# A helical minibinder against Trichinella mL53

A methionine at the end of a helix lay at the heart of this site on large ribosomal subunit protein mL53 from Trichinella, with aromatic side chains, arginines and the edge of a strand nearby. The structures and binding effects described here are plausible, but all were computed rather than measured.

Target sequence: MPLLWQRIRSGVRWHPNEQAAKAAAAMTLKSVKSICVRFDPFSAGNRSIREFLNVAMSDRCIQTNMNCRVTTEIKNDRSKPTLEVQFENGLNLICNSFNMSLLDLLRVFNKYSTSVQMQSKK

Starting binder: QHPDWSLPGLSKEKQGQVHVVAFIFAGDNIEMFRRLHEAARRVALRYEGSDDEVAALAEIGDAMLPVIREELGDDPAIIATFRRRMRRIMQ

Modelled complex:
């Protein structure tokens, strides 16, 4: 990320960035079969799902599961963006991300990711 | 009129992965997203019917890079990140 972008964020609300950073650091793809992002490039509200993808596609996350498929479906209908996560146990998480922040998306993802991992540890 | 976002010559999975890279790097810049896609599509069309998807992806990356440089500058870190993400699609 550009240094200027980081300074702009940190100059206003330091504490919200700390919570998002903790949630991003906890993100793992170990239990994830696939991630599909549906978005319309011309629609509003794509920022948080874009930020989520950037975390998910970080080198650290990818190394947790190199078999996880990350793809998109581009829409032309002004629909609101959605995040779909398919877990290895068959659970599907679907988020209407339009009014969800990056932190909201990460918290929901980490909740279900942890739950699925706990099931597989028997 | 809606643009044709397809990338003929690539599997559906690889098309989606190229679109993810364009989406991330363009950010809120719709015109940049368009330019990245158009560069990718020009190459993809030449590979329609080919089974060499790795070669197609390598050339797509080369075609998208001038757009990255023009829109985001010649920052080595940005360019290295772009190249790394495109390389991963080829694997």
């Amino acid at each position: 990320m550009p240094l200027l972008w980081q300074r702009i964020r940190s100059g206003v609300r330091w504490h919200p960035n700390e919570q998002a950073a903790k949630a991003a650091a906890a993100m793992t793809l170990k239990s994830v079969k696939s991630i599909c992002v549906r978005f319309d490039p011309f629609s509003a509200g794509n920022r948080s799902i874009r930020e989520f993808l950037n975390v998910a596609m970080s080198d650290r996350c990818i190394q947790t599961n190199m078999n996880c498929r990350v793809t998109t479906e581009i829409k032309n209908d002004r629909s609101k963006p959605t995040l779909e996560v398919q877990f290895e146990n068959g659970l599907n998480l679907i988020c209407n991300s339009f009014n969800m922040s990056l932190l909201d998306l990460l918290r929901v993802f980490n909740k279900y990711s942890t739950s699925v991992q706990m099931q597989s540890k028997k | 009129q809606h643009p044709d976002w397809s990338l003929p010559g690539l599997s559906k999975e690889k098309q989606g992965q190229v679109h993810v890279v364009a989406f991330i790097f363009a950010g809120d810049n719709i015109e940049m997203f368009r330019r990245l896609h158009e560069a990718a599509r020009r190459v993809a069309l030449r590979y329609e019917g080919s089974d060499d998807e790795v070669a197609a992806l390598a050339e797509i990356g080369d075609a998208m890079l001038p757009v990255i440089r023009e829109e985001l500058g010649d920052d080595p870190a940005i360019i290295a990140t772009f190249r790394r993400r495109m390389r991963r699609i080829m694997q």

The binder's first helix placed Val20 against target Met57, Phe23 among target Phe39, Ile49 and Leu53, and Ile24 against target Leu53 and Asn54. Binder Gly16 hydrogen-bonded to target Thr72, and binder Asp28 formed a salt bridge with target Arg50. Each mutant was built on the current lead and compared with it, beginning with this design.

## The first helix and its flanking loops

The predicted verdict on Trp5→Tyr + Asp28→Trp was an impaired binder. The smaller ring at binder position 5 kept target Phe42 and Ile74 but lost Pro41 and the hydrogen bond to Asn76. Binder Trp28 traded the salt bridge for packing against target Arg47 and Glu51, and the pose shifted. Either loop change could have been responsible.

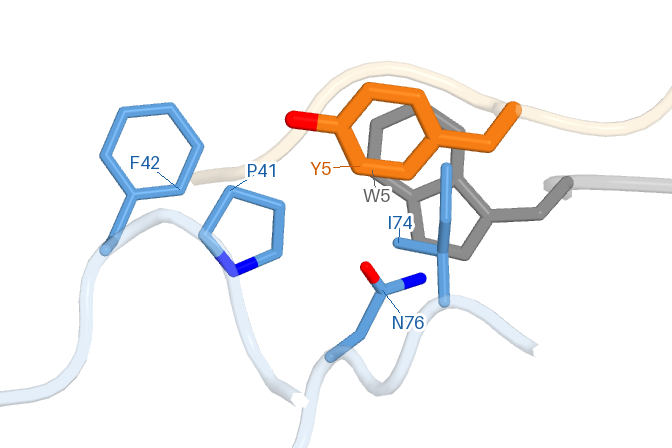
Binder Trp5→Tyr near target Pro41, Phe42, Ile74 and Asn76, with the old side chain gray, the new one orange and target residues blue. Dashes in these pictures mark polar contacts in a single prediction; only those that persist from model to model count as bonds in the text.

Following Glu13→Met + Ile24→Thr, the modelled complex was less stable. Binder Met13 lay more closely against target Arg69 and Thr71, but binder Thr24 lost target Leu53 and only grazed Asn54 in a shifted pose. A small polar residue may have suited that leucine poorly.

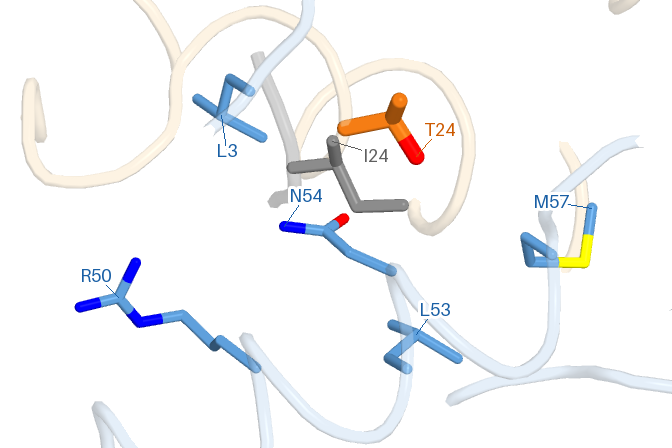
Binder Ile24→Thr near target Leu53, Asn54 and Met57.

Phe23→Glu + Ile24→Glu sent predicted binding far below the current lead. The binder could not be placed reliably, so no new contacts could be read. Putting carboxylates against a largely hydrophobic surface probably carried a heavy cost in lost hydration.

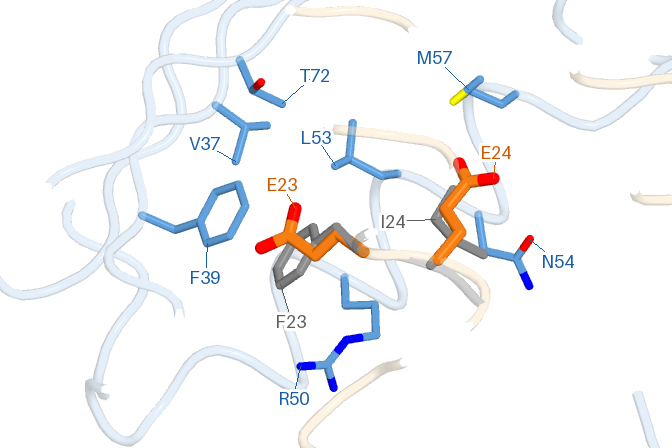
Binder Phe23→Glu + Ile24→Glu, laid onto the earlier pose, near target Phe39, Leu53 and Met57.

Asp28→Leu + Arg88→Ile was computed to be a poorer binder. The pose moved, and binder Leu28 touched target Arg47 but could not replace the salt bridge to Arg50. On the binder's fourth helix, position 88 let go of target Ile62. Both replacements of Asp28 thus accompanied a decline, suggesting that an acid suited these target arginines.

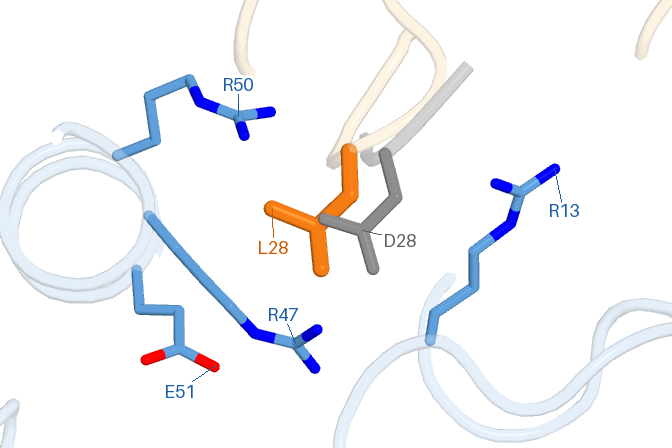
Binder Asp28→Leu near target Arg47, Arg50 and Glu51, with the old binder laid onto the new pose.

After Trp5→Ala + Phe23→Asn, the complex was predicted to be far less stable, and no trustworthy pose emerged. The binder had lost the rings that covered target Pro41, Phe42 and Phe39, which presumably left too little nonpolar surface to seat it.

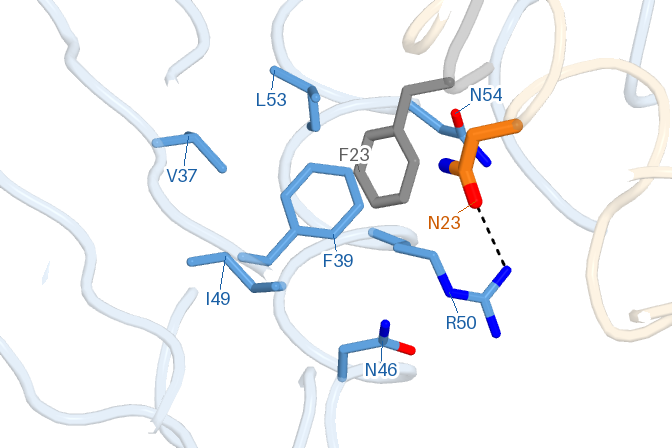
Binder Phe23→Asn near target Phe39, Ile49 and Leu53.

## The first and second helices

Ile24→Val + Arg34→Ile raised predicted binding, and this mutant became the current lead. Binder Val24 only brushed the target helix that isoleucine had packed against. On the binder's second helix, Ile34 settled against target Phe42, which arginine had hardly reached. That nonpolar contact may have helped, although the two substitutions were not tested separately.

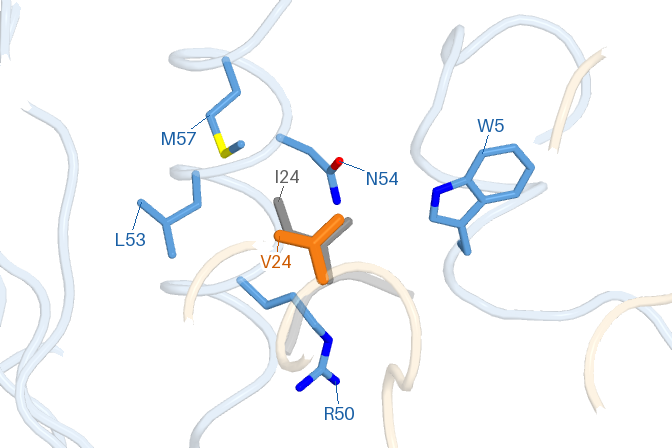
Binder Ile24→Val near target Arg50, Leu53, Asn54 and Met57.

For His19→Phe + Ile30→Pro, the modelled verdict was a greatly impaired binder. Binder Phe19 met target Ile74 as histidine had, but binder Pro30 lost target Phe42 and scarcely reached Pro41. Backbone hydrogen bonds to target Thr71 and Thr72 were also lost. Proline may have covered the target loop poorly or disturbed the binder's second helix.

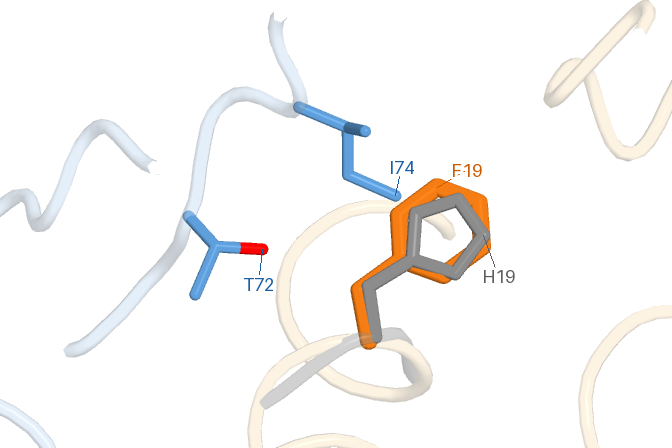
Binder His19→Phe beside target Thr72 and Ile74.

## The fourth helix and the rim

Following Phe25→Tyr + Ile78→Thr, predicted stability was about the same, and the current lead stayed. Both binder positions lost their packing against the target's own Trp5, as did binder Thr81. That peripheral patch therefore seemed to contribute little.

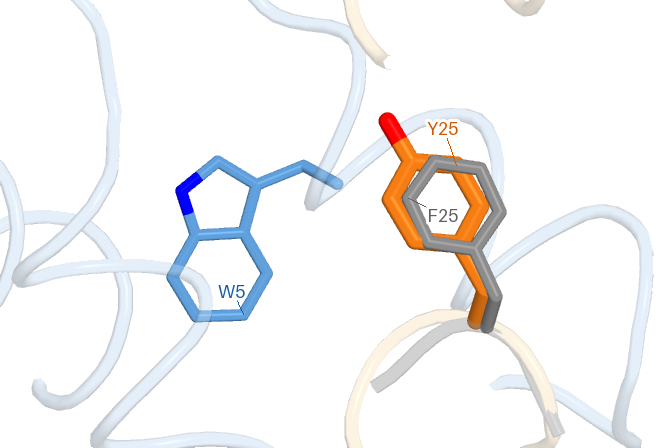
Binder Phe25→Tyr beside target Trp5.

Ala77→Gly + Arg88→Ser left computed binding flat and was not kept. Binder position 77 had no lasting target contact before or after. Binder Ser88 gave up target Ile62, but binder Arg85 picked it up, perhaps compensating.

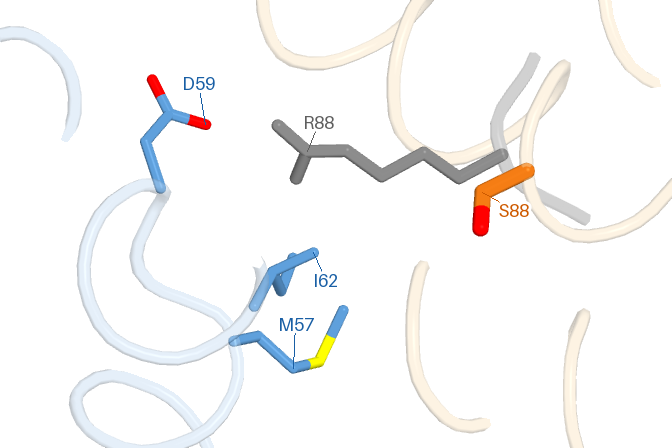
Binder Arg88→Ser near target Met57, Asp59 and Ile62.

## The strand edge and hydrophobic centre

Gly16→Ser + Ile30→Glu was predicted to be a much poorer binder. Binder Ser16 touched target Thr71 and still hydrogen-bonded to Thr72, but glycine's backbone-to-backbone bond was gone. Binder Glu30 kept target Phe42 and lost Pro41. A side chain at position 16 may have crowded the strand, while a charge at 30 probably suited the nonpolar loop badly.

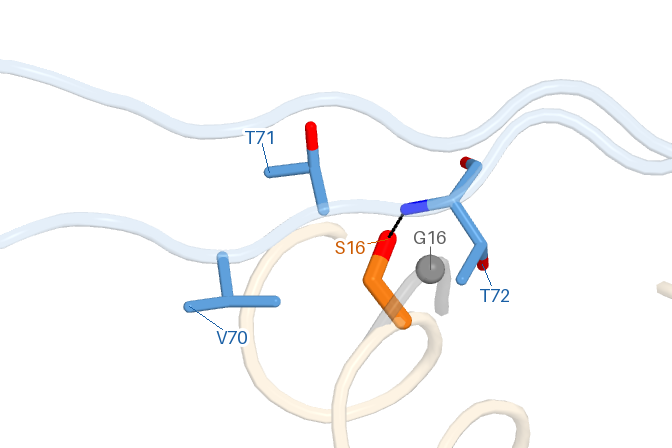
Binder Gly16→Ser beside target Val70, Thr71 and Thr72.

With Phe23→Asn + Ile30→Trp, the modelled complex was far less stable. Binder Asn23 retained only target Arg50 from phenylalanine's broad footprint. Binder Trp30 reached target Phe39, Pro41 and Arg50, but binder Phe33 lost target Phe39 and binder Gly16 left the strand. A ring added nearby apparently could not replace the one at position 23.

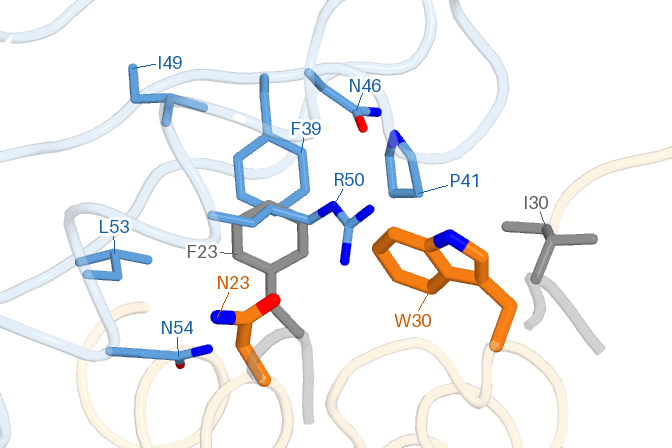
Binder Phe23→Asn + Ile30→Trp near target Phe39, Pro41 and Arg50.

Val20→Ala + Phe33→Ile moved predicted binding up and became the current lead. Binder Ala20 kept target Met57 while releasing Val70, Thr71 and Thr72. Binder Ile33 lost the ring's contacts with target Phe39, Pro41 and Ile74. These losses did not explain the gain, though binder Val24 now packed against target Leu53, so alanine may have let the helix sit differently.

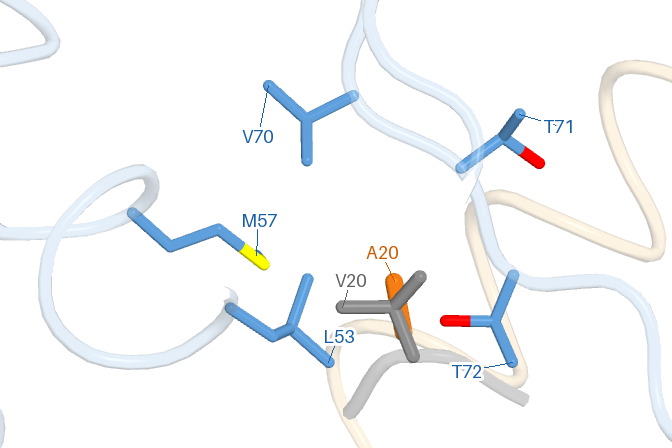
Binder Val20→Ala near target Met57, Val70, Thr71 and Thr72.

The computed verdict on Phe23→Leu + Val24→Leu was an impaired binder. In the current lead, binder Phe23 lay against target Phe39, Pro41 and Ile74; leucine lost Pro41 and added Leu53 and Thr72. Binder Leu24 left target Leu53 and reached Leu3 and Gln6. Both positions stayed hydrophobic, so shape probably mattered too.

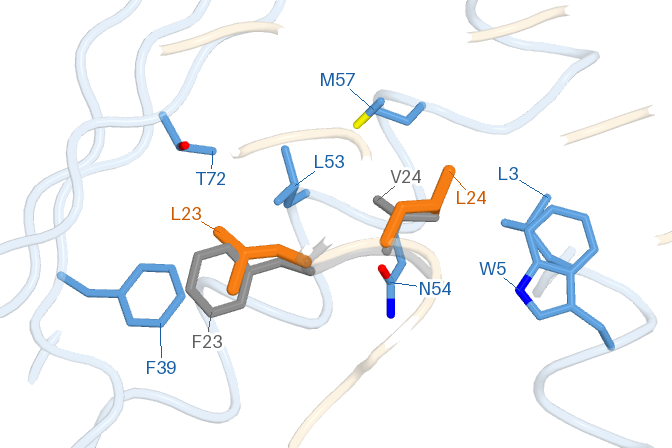
Binder Phe23→Leu + Val24→Leu near target Phe39, Leu53, Asn54 and Met57.

## The margins of the site

Following Lys14→Arg + Arg88→Ala, the complex was predicted to be about equally stable, and the current lead stayed. Neither residue at binder position 14 held a steady target contact. Binder Ala88 lost packing against target Ile62 and Met66, along with hydrogen bonds to the Met66 and Cys68 backbone. Even a well-connected rim arginine appeared dispensable.

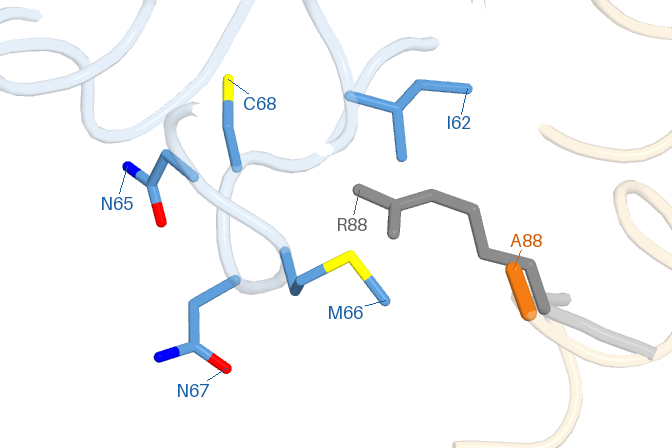
Binder Arg88→Ala near target Ile62, Met66 and Cys68.

Pro3→Ile + Gln17→Leu brought modelled binding sharply down. Binder Ile3 kept target Phe42, although neighbouring binder His2 lost target Phe42 and Asn76. Binder Leu17 rested against target Thr71 without the former backbone hydrogen bond. A looser terminal loop or a poorer fit along the strand could have been the cause.

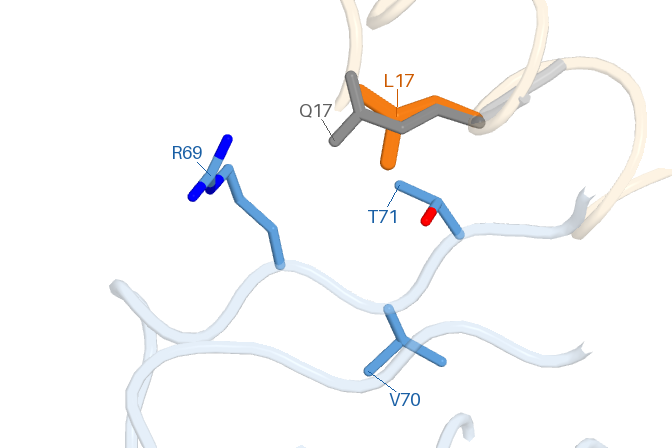
Binder Gln17→Leu beside target Arg69, Val70 and Thr71.

Phe25→Tyr + Ala26→Arg gave a weaker binder in the prediction. Binder Tyr25 again lost target Trp5, and binder position 26 made no steady contact either way. The backbone bond from binder Gln17 to target Thr71 disappeared. Since Tyr25 had been tolerated in an earlier background, an indirect effect of Arg26 was plausible but unproven.

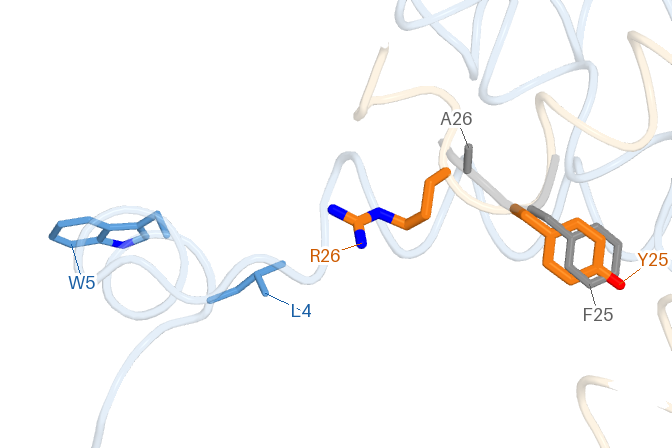
Binder Phe25→Tyr + Ala26→Arg near target Leu4 and Trp5.

## Around target Leu53, Asn54 and Met57

After Gln17→Asn + Val24→Ile, the computed complex was far less stable. Binder Asn17 bonded to target Thr71 through its side chain instead of its backbone, and binder Gly16 lost its backbone pairing with target Thr72. Binder Ile24 kept target Asn54 and Met57 but lost Leu53. The disturbed strand contacts offered one possible explanation.

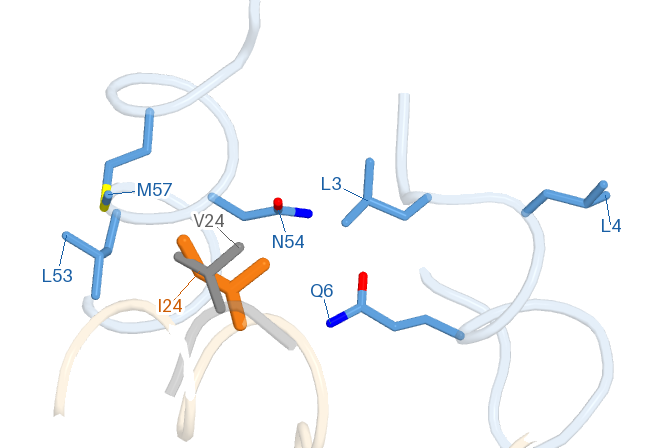
Binder Val24→Ile near target Leu3, Leu53, Asn54 and Met57.

Val24→Ile + Ile33→Phe lifted predicted binding and became the current lead, restoring two starting residues. In a shifted pose, binder Ile24 lay against target Leu53 and Asn54, binder Phe33 regained target Phe39, Pro41 and Ile74, and binder Ile34 returned to target Phe42. Fuller coverage of the aromatic patch may have outweighed the loss of binder Gly16's backbone pairing. Isoleucine at 24 was evidently acceptable in this company.

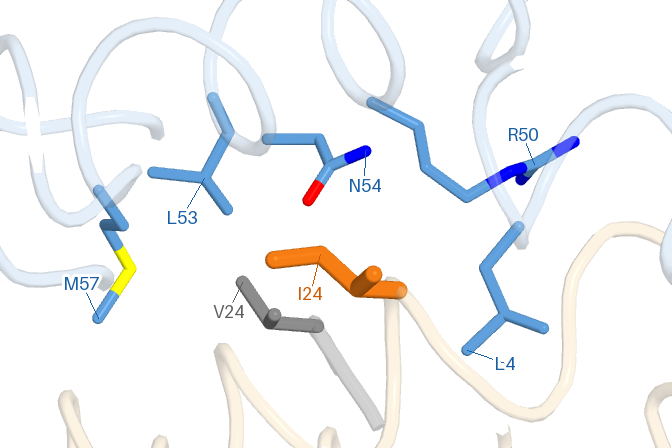
Binder Val24→Ile near target Arg50, Leu53, Asn54 and Met57.

For Ile24→Tyr + Arg85→Tyr, the predicted verdict was a severely impaired binder. Binder Tyr24 left target Leu53 and spread toward Leu3, Trp5 and Gln6. Binder Tyr85 exchanged a hydrogen bond to target Asn54 for contacts with Met57, Asp59 and Ile62. The pose changed, suggesting that the bulky rings made their new contacts at the expense of the overall fit.

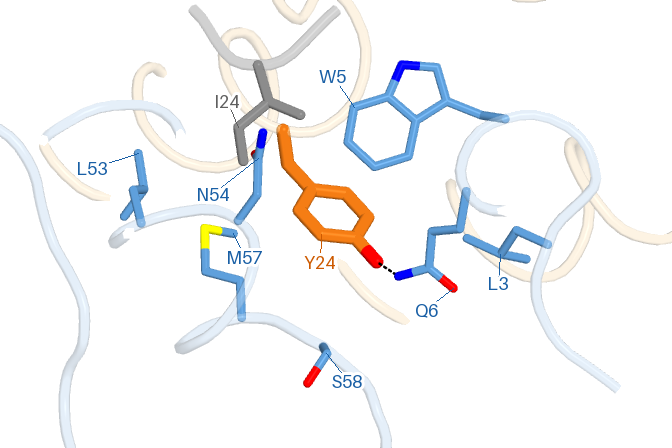
Binder Ile24→Tyr near target Leu3, Trp5, Gln6, Asn54 and Met57.

## The whole interface

The best design came from Val24→Ile + Ile33→Phe. It differed from the start only by Val20→Ala + Arg34→Ile, yet its predicted binding was far better and its interface was modelled with confidence.

Final binder: QHPDWSLPGLSKEKQGQVHAVAFIFAGDNIEMFIRLHEAARRVALRYEGSDDEVAALAEIGDAMLPVIREELGDDPAIIATFRRRMRRIMQ

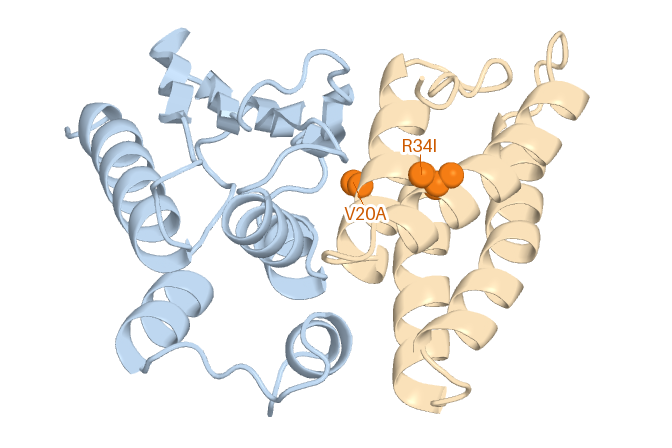
The final complex, with the target pale blue, the binder pale orange and side chains that differ from the start as orange spheres.

The predictions favored a closely fitted hydrophobic centre: binder Phe23 against target Phe39 and Ile49, a small alanine at binder position 20 over target Met57, and isoleucine or valine at binder position 24 beside target Leu53. Binder Trp5, Ile30, Phe33 and Ile34 covered the patch formed by target Phe39, Pro41, Phe42 and Ile74, although one improved mutant managed without Phe33. Around this centre, the predictions favored binder Gly16 and Gln17 along the target strand, and an acid at binder position 28 facing target Arg47 and Arg50.

They disfavored polar residues at binder positions 23 and 24, leucines at that pair, tyrosines at 24 and 85, and proline or glutamate at 30. Binder Arg88 and the contacts with target Trp5 appeared to matter little. Because every mutant carried two substitutions, these preferences remained inferences from pairs.